The target is the MGS-like domain of the carbamoyl phosphate synthase large chain from Clostridium perfringens.

Target sequence: MYTGDKGKTILATIKKHDKKEFMELSKDLDKLGYNFIATTGTANELREAGIDAKEVRRIGEESPNIMDLIKNKEIDLVVNTPTKANDSKRDGFHIRRAAIERNIGVMTSLDTLKALVELQKEGAHNRELEVFNLI

Starting nanobody, numbered sequentially along the chain: QVQLQESGGGLVQAGGSLRLSCAASGILLIGNSVAWYRQTPGKQRERIAIITLVGKILYVDSVKGRFTISRDDAKNTMYLQMNSLIPEDTAVYYCNLKFAEGSQFYTFWGRGTQVTVSS

Predicted starting complex, target first:
């Protein structure tokens, strides 16, 4: 039995063109105490950026996969940037819907994720001063 | 039961050196992400050095070139070699381990060791 502090977990499924910007934001998220779970490609890029990530299987692959983690409420935030590819577009839709149905936060835009990071940097800086409670 | 125990802190003159140790029990350091943090009064803990899960070593700019993180797997102990110390390095130093089981992440901290650098 482990008695360490449990952190907040991000499931990341990021289209190819967004990965560079996502990796920069992920450095800030890592410092804020978030943990990452991602499919192989995204997980490898996180690791190359110096951010530990746990790998998860895609929808339709053997359990445990992305859908199992969402259904079991093992994810605190989903970051999914949509793609135009047919199979990836369908998977993204199912991921987002499953998360929404379980009241898991979903971000489909890196601009929205960037705004969250900026707000939480202020909250981490001023958390004793109740600034975060006004937002 | 996981325990992390820092040692090697103390008082040192500016320009001097210290070597911090973090002995782990109940969990192996190998295969996990391990890091050193430091904290000055009134500020948040700052991660200053890390060995990632894939073995990548990173430092913050303020210690790069002066501090060296390492791990001795046979002793299950992590180290921080601190050279060319300056008064701004005065802080409580903490070792940190991040462990993942299934989809859950757990963070473990040592109790800290005081480092004081005098002019």
């Amino acid at each position: 039995m482990y008695t360490g502090d449990k952190g907040k977990t991000i499931l990341a499924t990021i289209k190819k063109h967004d990965k560079k910007e996502f990796m920069e934001l992920s450095k800030d998220l890592d410092k804020l105490g978030y943990n990452f779970i991602a499919t192989t490609g995204t997980a490898n890029e996180l690791r190359e950026a110096g951010i530990d990530a746990k790998e998860v299987r895609r929808i339709g692959e053997e359990s445990p996969n992305i859908m199992d983690l969402i259904k079991n409420k093992e994810i605190d935030l989903v970051v999914n940037t949509p793609t135009k590819a047919n199979d990836s577009k369908r998977d993204g839709f199912h991921i987002r819907r499953a998360a929404i149905e379980r009241n898991i936060g979903v971000m489909t835009s890196l601009d929205t994720l960037k705004a969250l990071v900026e707000l939480q940097k202020e909250g981490a800086h001023n958390r004793e001063l109740e600034v975060f409670n006004l937002i | 039961q996981v325990q992390l125990q820092e040692s090697g802190g103390g008082l040192v003159q500016a320009g001097g050196s210290l070597r911090l140790s973090c002995a782990a029990s109940g969990i192996l350091l190998i295969g996990n992400s391990v890091a050193w943090y430091r904290q000055t009064p009134g500020k948040q803990r700052e991660r200053i050095a890390i060995i990632t899960l894939v073995g990548k070593i990173l430092y913050v700019d303020s210690v790069k070139g002066r501090f060296t993180i390492s791990r001795d797997d046979a002793k299950n102990t992590m180290y921080l070699q601190m050279n060319s110390l300056i008064p701004e390095d005065t802080a409580v130093y903490y070792c940190n381990l991040k462990f993942a089981e299934g989809s859950q992440f757990y963070t473990f901290w040592g109790r800290g060791t005081q480092v004081t650098v005098s002019s």

All structures and effects described here are a structural model's predictions, plausible but untested by experiment.

## Candidate 1: position 106

The first candidate puts asparagine in place of Tyr106, in the binder's CDR3 loop, and the calculation strongly disfavors it. In the starting design, which is the incumbent, this ring rests against the target's Tyr2. With asparagine, the model cannot place the binder reliably. A small amide is probably a poor substitute for a broad aromatic surface here.

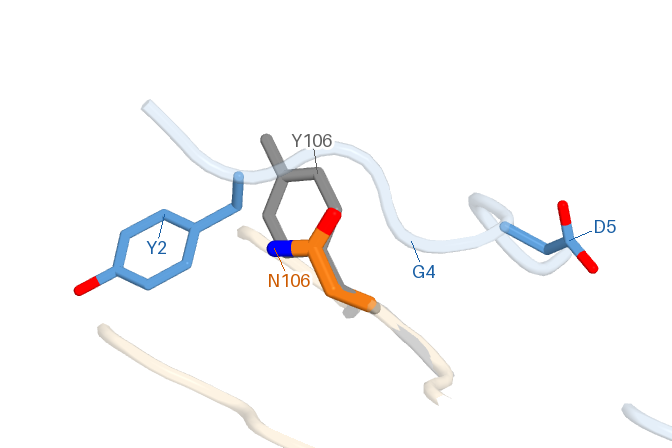
Asparagine in place of Tyr106, overlaid on the incumbent's pose near target Tyr2, Gly4 and Asp5, with the old side chain gray, the new one orange and target residues blue. These views use one predicted model apiece and draw its polar contacts as dashes; the description keeps to bonds found in a majority of the models.

## Candidate 2: position 101

Tyrosine in place of Glu101, also in CDR3, is computed to be about neutral. The glutamate only grazes the target's Tyr2, and the new ring finds no lasting partner, although the binder's Tyr106 gains contact with target Lys6. Little seems to be lost with the charge or won with the ring, and the incumbent stays.

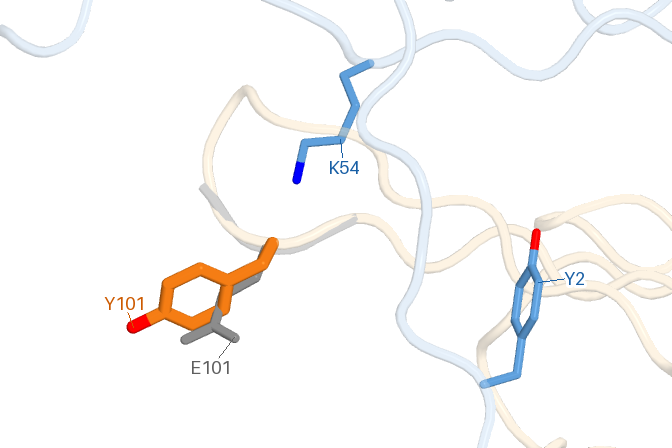
Tyrosine in place of Glu101, with target Tyr2 and Lys54.

## Candidate 3: positions 102 and 108

Aspartate in place of Gly102 comes with histidine in place of Phe108, and this CDR3 pair is disfavored by the calculation. In the incumbent, the glycine's backbone hydrogen-bonds to target Lys54, while the phenylalanine lies against target Tyr2 and Gly4. The candidate has no dependable pose. Aspartate could constrain the loop and histidine offers a more polar ring, but their effects cannot be separated.

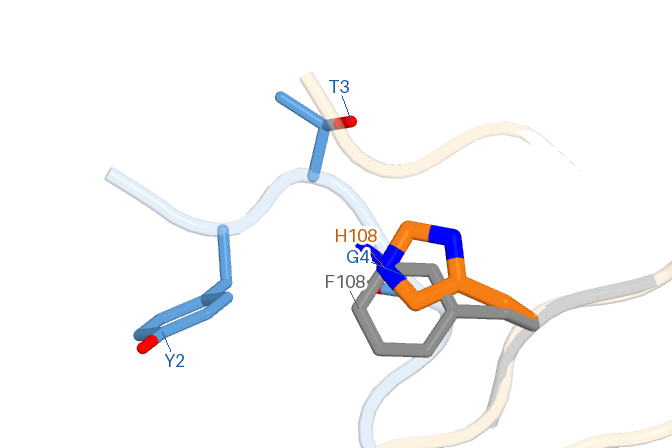
Histidine in place of Phe108, overlaid on the incumbent's pose near target Tyr2, Thr3 and Gly4.

## Candidate 4: position 105

With leucine in place of Phe105, the computed effect is unfavorable. This CDR3 ring covers Asn35, Ile37 and Lys54 on the target's strands, and without it the binder's position becomes uncertain. Since leucine is also hydrophobic, the site appears to need the size or flatness of a ring as well.

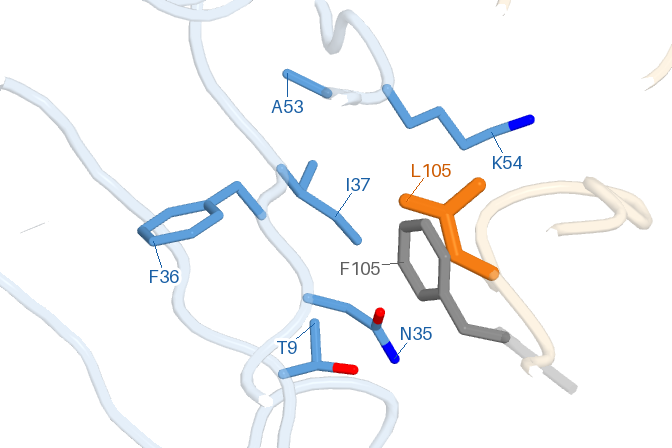
Leucine in place of Phe105, with target Thr9, Asn35, Phe36, Ile37, Ala53 and Lys54.

## Candidate 5: positions 53 and 98

This candidate has phenylalanine in place of Leu53 in CDR2 and aspartate in place of Lys98 in CDR3. The calculation disfavors it. The incumbent's leucine touches target Asp52 and hydrogen-bonds to it through the backbone, while the lysine forms a salt bridge with target Asp30 and a hydrogen bond with Asn35.

No reliable arrangement emerges for the mutant. Reversing a charge beside Asp30 would be expected to turn attraction into repulsion, though the bulkier residue at 53 may also contribute.

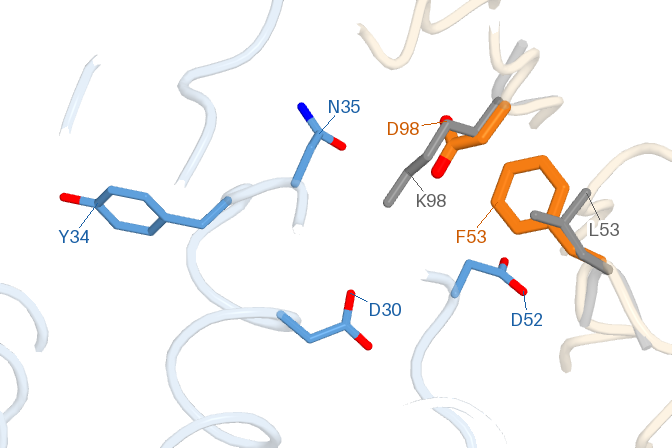
Phenylalanine in place of Leu53 and aspartate in place of Lys98, overlaid on the incumbent's pose near target Asp30, Tyr34, Asn35 and Asp52.

## Candidate 6: positions 53 and 105

Histidine in place of Leu53, together with alanine in place of Phe105, is computed to be highly unfavorable. The model settles on no convincing complex. Alanine removes the ring that covers target Asn35, Ile37 and Lys54, so the result agrees with the leucine mutation at 105. However, histidine also alters the side chain against target Asp52, and its share is unknown.

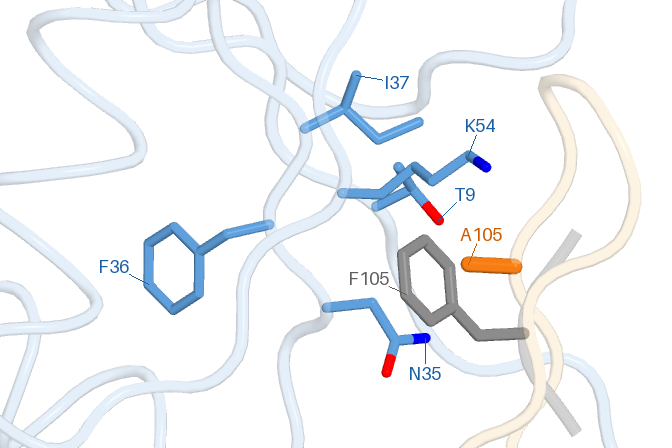
Alanine in place of Phe105, with target Thr9, Asn35, Phe36, Ile37 and Lys54.

## Candidate 7: position 108

Asparagine in place of Phe108 is neither favored nor disfavored by the calculation. The ring's packing against target Tyr2 and Gly4 gives way to a light touch on Thr3 and Gly4, while the binder's Tyr106 picks up target Lys6. The incumbent is retained, but this ring looks dispensable. A visible contact is not necessarily an important one.

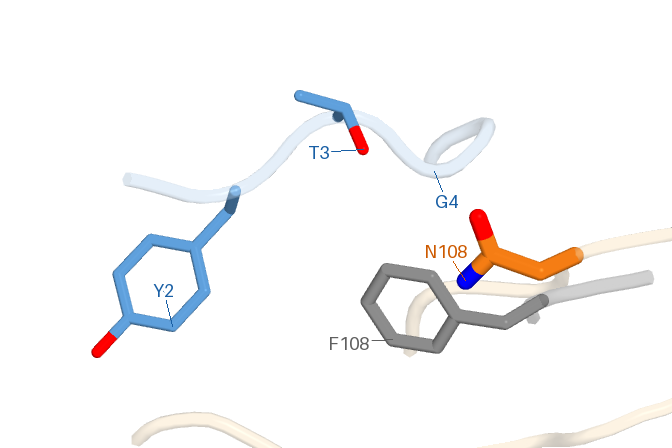
Asparagine in place of Phe108, with target Tyr2, Thr3 and Gly4.

## Candidate 8: position 103

Next comes aspartate in place of Ser103 in CDR3, which is heavily disfavored. The serine sits against target Leu69 and Glu74 and hydrogen-bonds to the latter. Aspartate leaves the pose unresolved, plausibly because a negative charge suits neither a hydrophobic leucine nor another carboxylate.

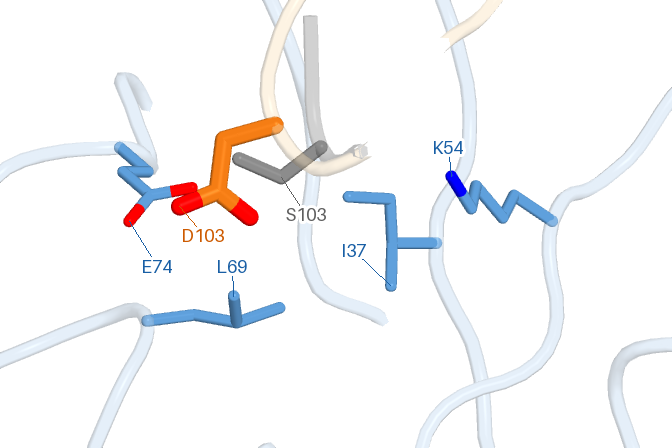
Aspartate in place of Ser103, overlaid on the incumbent's pose near target Ile37, Lys54, Leu69 and Glu74.

## Candidate 9: position 102

Tyrosine in place of Gly102 leaves the computed outcome essentially unchanged. The glycine's backbone hydrogen bond to target Lys54 is replaced by a glancing contact with the same residue. The loop apparently has room for a large side chain here and can spare that bond. The starting design remains the incumbent.

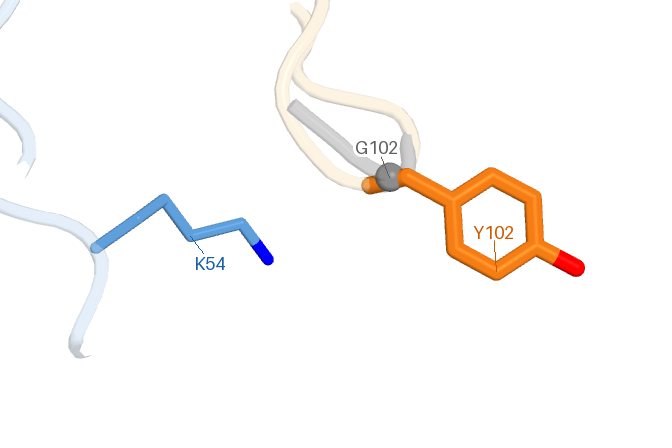
Tyrosine in place of Gly102, with target Lys54.

## Candidate 10: positions 101 and 103

Valine in place of Glu101 is combined with valine in place of Ser103, and the calculation favors the pair. Val101 packs against target Tyr2, which the glutamate only brushed. Val103 gives up the serine's hydrogen bond but keeps contact with target Leu69 and Glu74 and reaches Ile37, which the binder's Phe105 no longer touches.

Elsewhere, the binder's Gln104 gains a hydrogen bond to target Thr9, its framework Arg47 gains one to the backbone of target Gly50, and its Lys56 packs against target Glu48. Compact nonpolar side chains seem to suit the target's Tyr2, Ile37 and Leu69, although neither valine can be credited alone. Both are carried forward in the new incumbent.

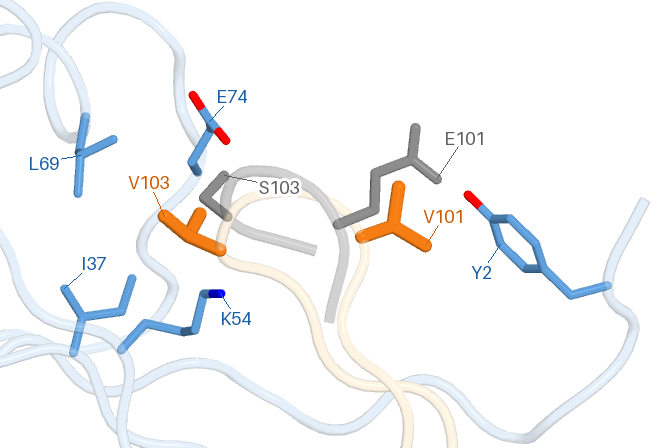
Valines in place of Glu101 and Ser103, with target Tyr2, Ile37, Lys54, Leu69 and Glu74.

## Candidate 11: position 33

In CDR1, isoleucine in place of Ser33 is computed to be very unfavorable. The serine hydrogen-bonds to target Asp52, whereas the mutant cannot be positioned with any certainty. Isoleucine has no hydroxyl and is considerably larger, so it may both crowd the aspartate and deprive it of a polar partner.

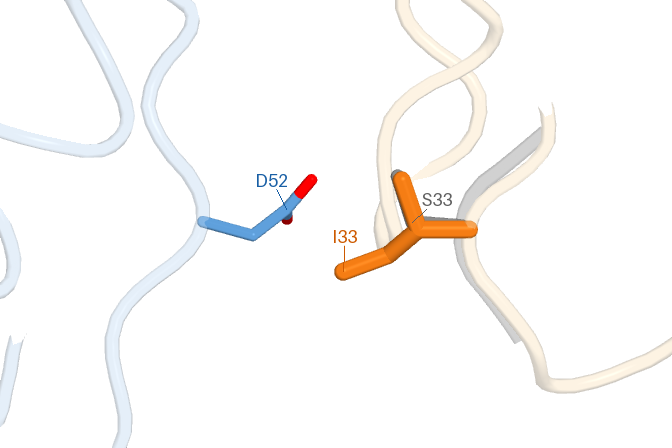
Isoleucine in place of Ser33, with target Asp52.

## Candidate 12: position 53

Methionine in place of Leu53 is favored by the calculation and joins the incumbent. Like leucine, it lies against target Asp52 and hydrogen-bonds to it through the backbone. Meanwhile, the binder's Arg47 loses its bond to target Gly50, so the contacts do not explain the gain. A flexible, unbranched chain may simply fit more comfortably.

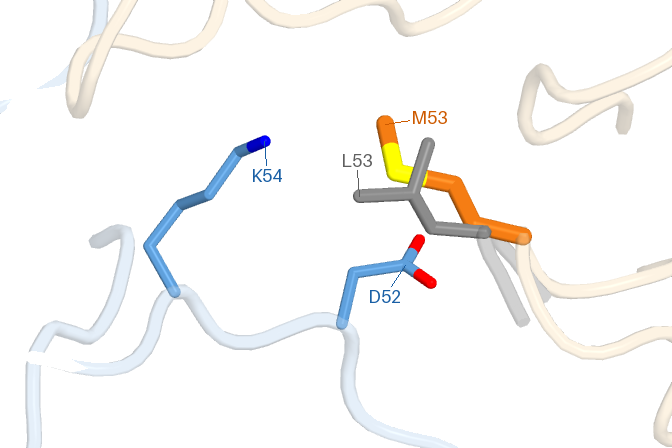
Methionine in place of Leu53, with target Asp52 and Lys54.

## Candidate 13: position 106

The calculation strongly disfavors glutamate in place of Tyr106. In the current incumbent, the tyrosine rests on target Gly4 and Lys6, and glutamate keeps only the lysine contact. The binder's Gln104 also loses its hydrogen bond and packing with Lys6, and its Phe105 lets go of target Asp52, although Gly102 regains a backbone bond to target Lys54.

An acid beside a lysine might look attractive, but no salt bridge forms. Taken with the asparagine mutation, this suggests that the ring helps seat the surrounding loop.

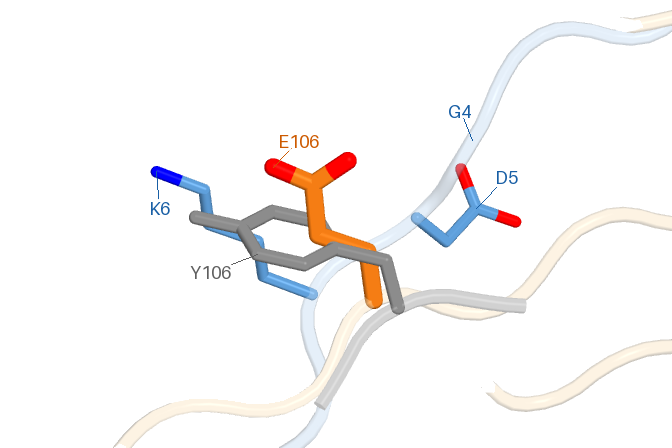
Glutamate in place of Tyr106, with target Gly4, Asp5 and Lys6.

## Candidate 14: position 52

Serine in place of the binder's Thr52, in CDR2, is computed to be favorable. Both side chains touch target Gly50. The difference appears elsewhere, as the binder's Lys98 gains a salt bridge with target Asp52. Removing a methyl group may let the surfaces settle into a position that allows this pairing. The candidate becomes the incumbent.

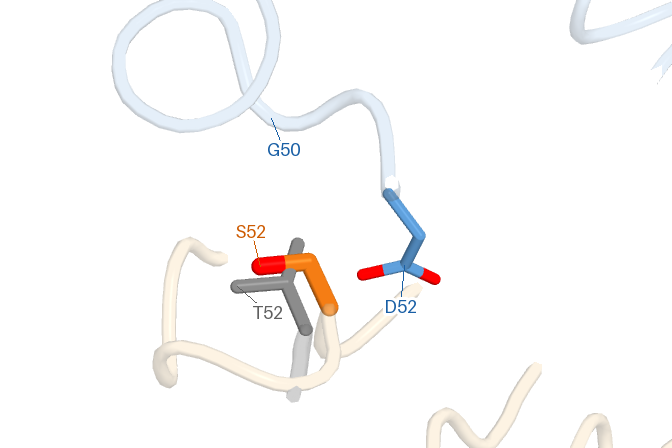
Serine in place of binder Thr52, with target Gly50 and Asp52.

## Candidate 15: positions 99 and 100

Two adjacent CDR3 mutations, alanine in place of Phe99 and leucine in place of Ala100, are together disfavored. Position 99 loses its packing on target Tyr2, while Leu100 presses against target Lys54, which alanine scarcely reached.

The binder's Lys56 and Lys98 gain hydrogen bonds to the target's Glu48 backbone and Asn35, respectively. However, Lys98 loses its bridge to target Asp52, Ser52 leaves target Gly50, and Val103 leaves target Ile37. The interface appears to shift, and this pair alone cannot show which mutation is responsible.

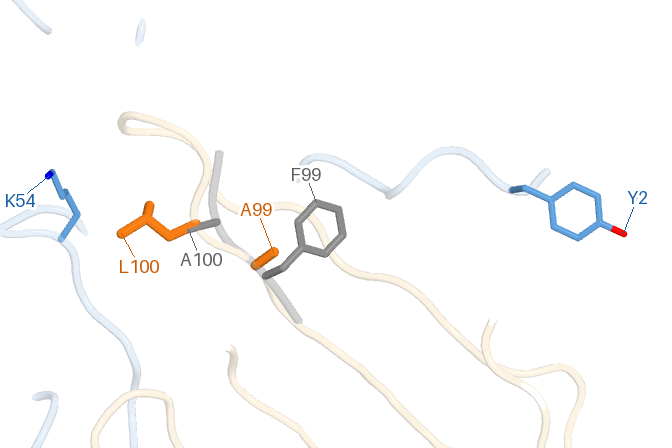
Alanine in place of Phe99 and leucine in place of Ala100, with target Tyr2 and Lys54.

## Candidate 16: position 100

On its own, leucine in place of Ala100 is computed to be strongly unfavorable. It again packs on target Lys54, as Val103 now does too, and the same two lysine hydrogen bonds appear. Once more the binder's Ser52 leaves target Gly50, and Lys98 loses both its packing and its salt bridge with target Asp52.

Leucine is therefore enough to cause these losses in the model, perhaps by acting as a wedge. The milder result with Ala99 hints that a smaller neighbor relieves some crowding.

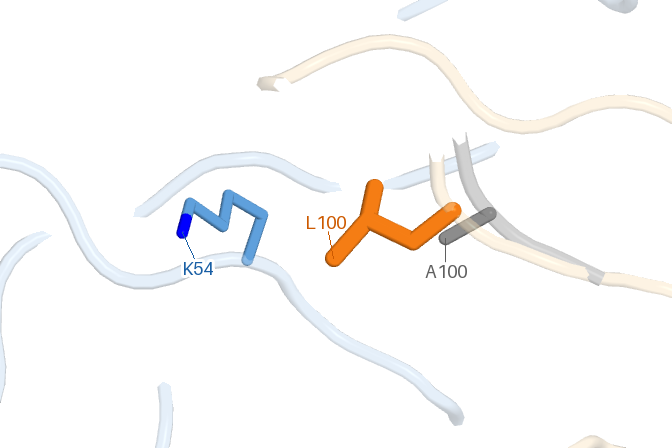
Leucine in place of Ala100, with target Lys54.

## Candidate 17: positions 52 and 104

Threonine in place of Ser52, paired with arginine in place of Gln104, is sharply disfavored by the calculation. The incumbent's glutamine, in CDR3, packs on target Lys6 and hydrogen-bonds to Lys6, Thr9 and the backbone of Glu74. Arginine trades this network for a salt bridge with Glu74 and brings its positive charge close to Lys6.

Threonine still touches target Gly50, but the binder's Lys56 leaves that residue and Lys98 separates from target Asp52. These lysines regain their hydrogen bonds to the target's Glu48 backbone and Asn35, and binder Ala100 packs on target Lys54. Charge repulsion is a plausible cost, but the candidate also reverses a favorable mutation, so arginine cannot take all the blame.

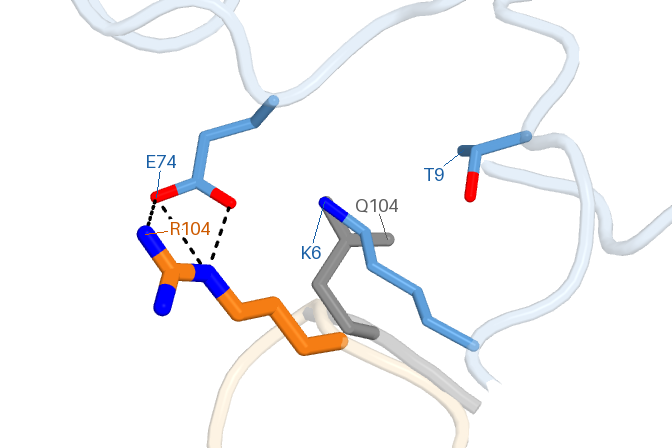
Arginine in place of Gln104, with target Lys6, Thr9 and Glu74.

## The resulting design

The best design overall is candidate 14, which carries Ser52, Met53, Val101 and Val103. The calculation strongly favors it over the start, with moderate confidence in the predicted interface.

Final sequence: QVQLQESGGGLVQAGGSLRLSCAASGILLIGNSVAWYRQTPGKQRERIAIISMVGKILYVDSVKGRFTISRDDAKNTMYLQMNSLIPEDTAVYYCNLKFAVGVQFYTFWGRGTQVTVSS

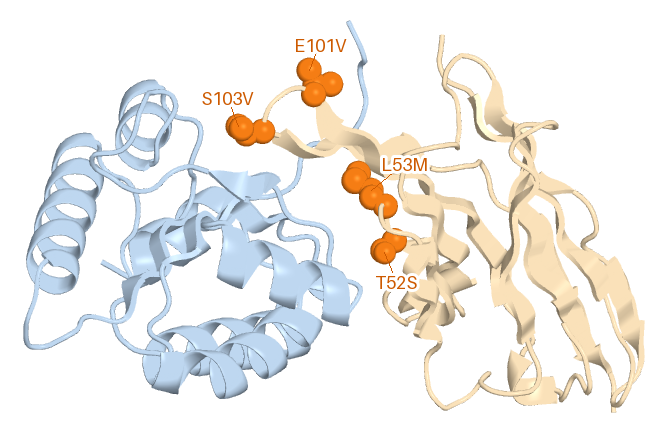
The final complex, with the target pale blue, the binder pale orange and side chains that differ from the start as orange spheres.

## What this target wants from a binder

Around the target's Asp30 and Asp52, the predictions favor positive and small polar partners. The binder's Lys98 bridges both acids, Arg47 pairs with Asp30, and Ser33 hydrogen-bonds to Asp52. Nearby, serine is preferred to threonine at binder position 52, and methionine to leucine at 53.

Along CDR3, the predictions favor aromatic rings at 105, over the target's Asn35 and Lys54, and at 106, against its Lys6. Valines at 101 and 103 are favored as a pair, with Val103 meeting target Ile37 and Leu69. Neutral Gln104 bonds to target Lys6, Thr9 and Glu74, and Thr107 makes a backbone hydrogen bond with target Asp5. Positions 102 and 108 look more forgiving, each tolerating a very different side chain.

The predictions argue against a bulky hydrophobic residue at 33 or 100, an acid at 103, and loss of the ring at 105 or 106. Aspartate at 98 and arginine at 104 are also suspect, though each appears only alongside another mutation. Across the later candidates, a new local contact does not make up for disturbing the interactions around the target's Asp52.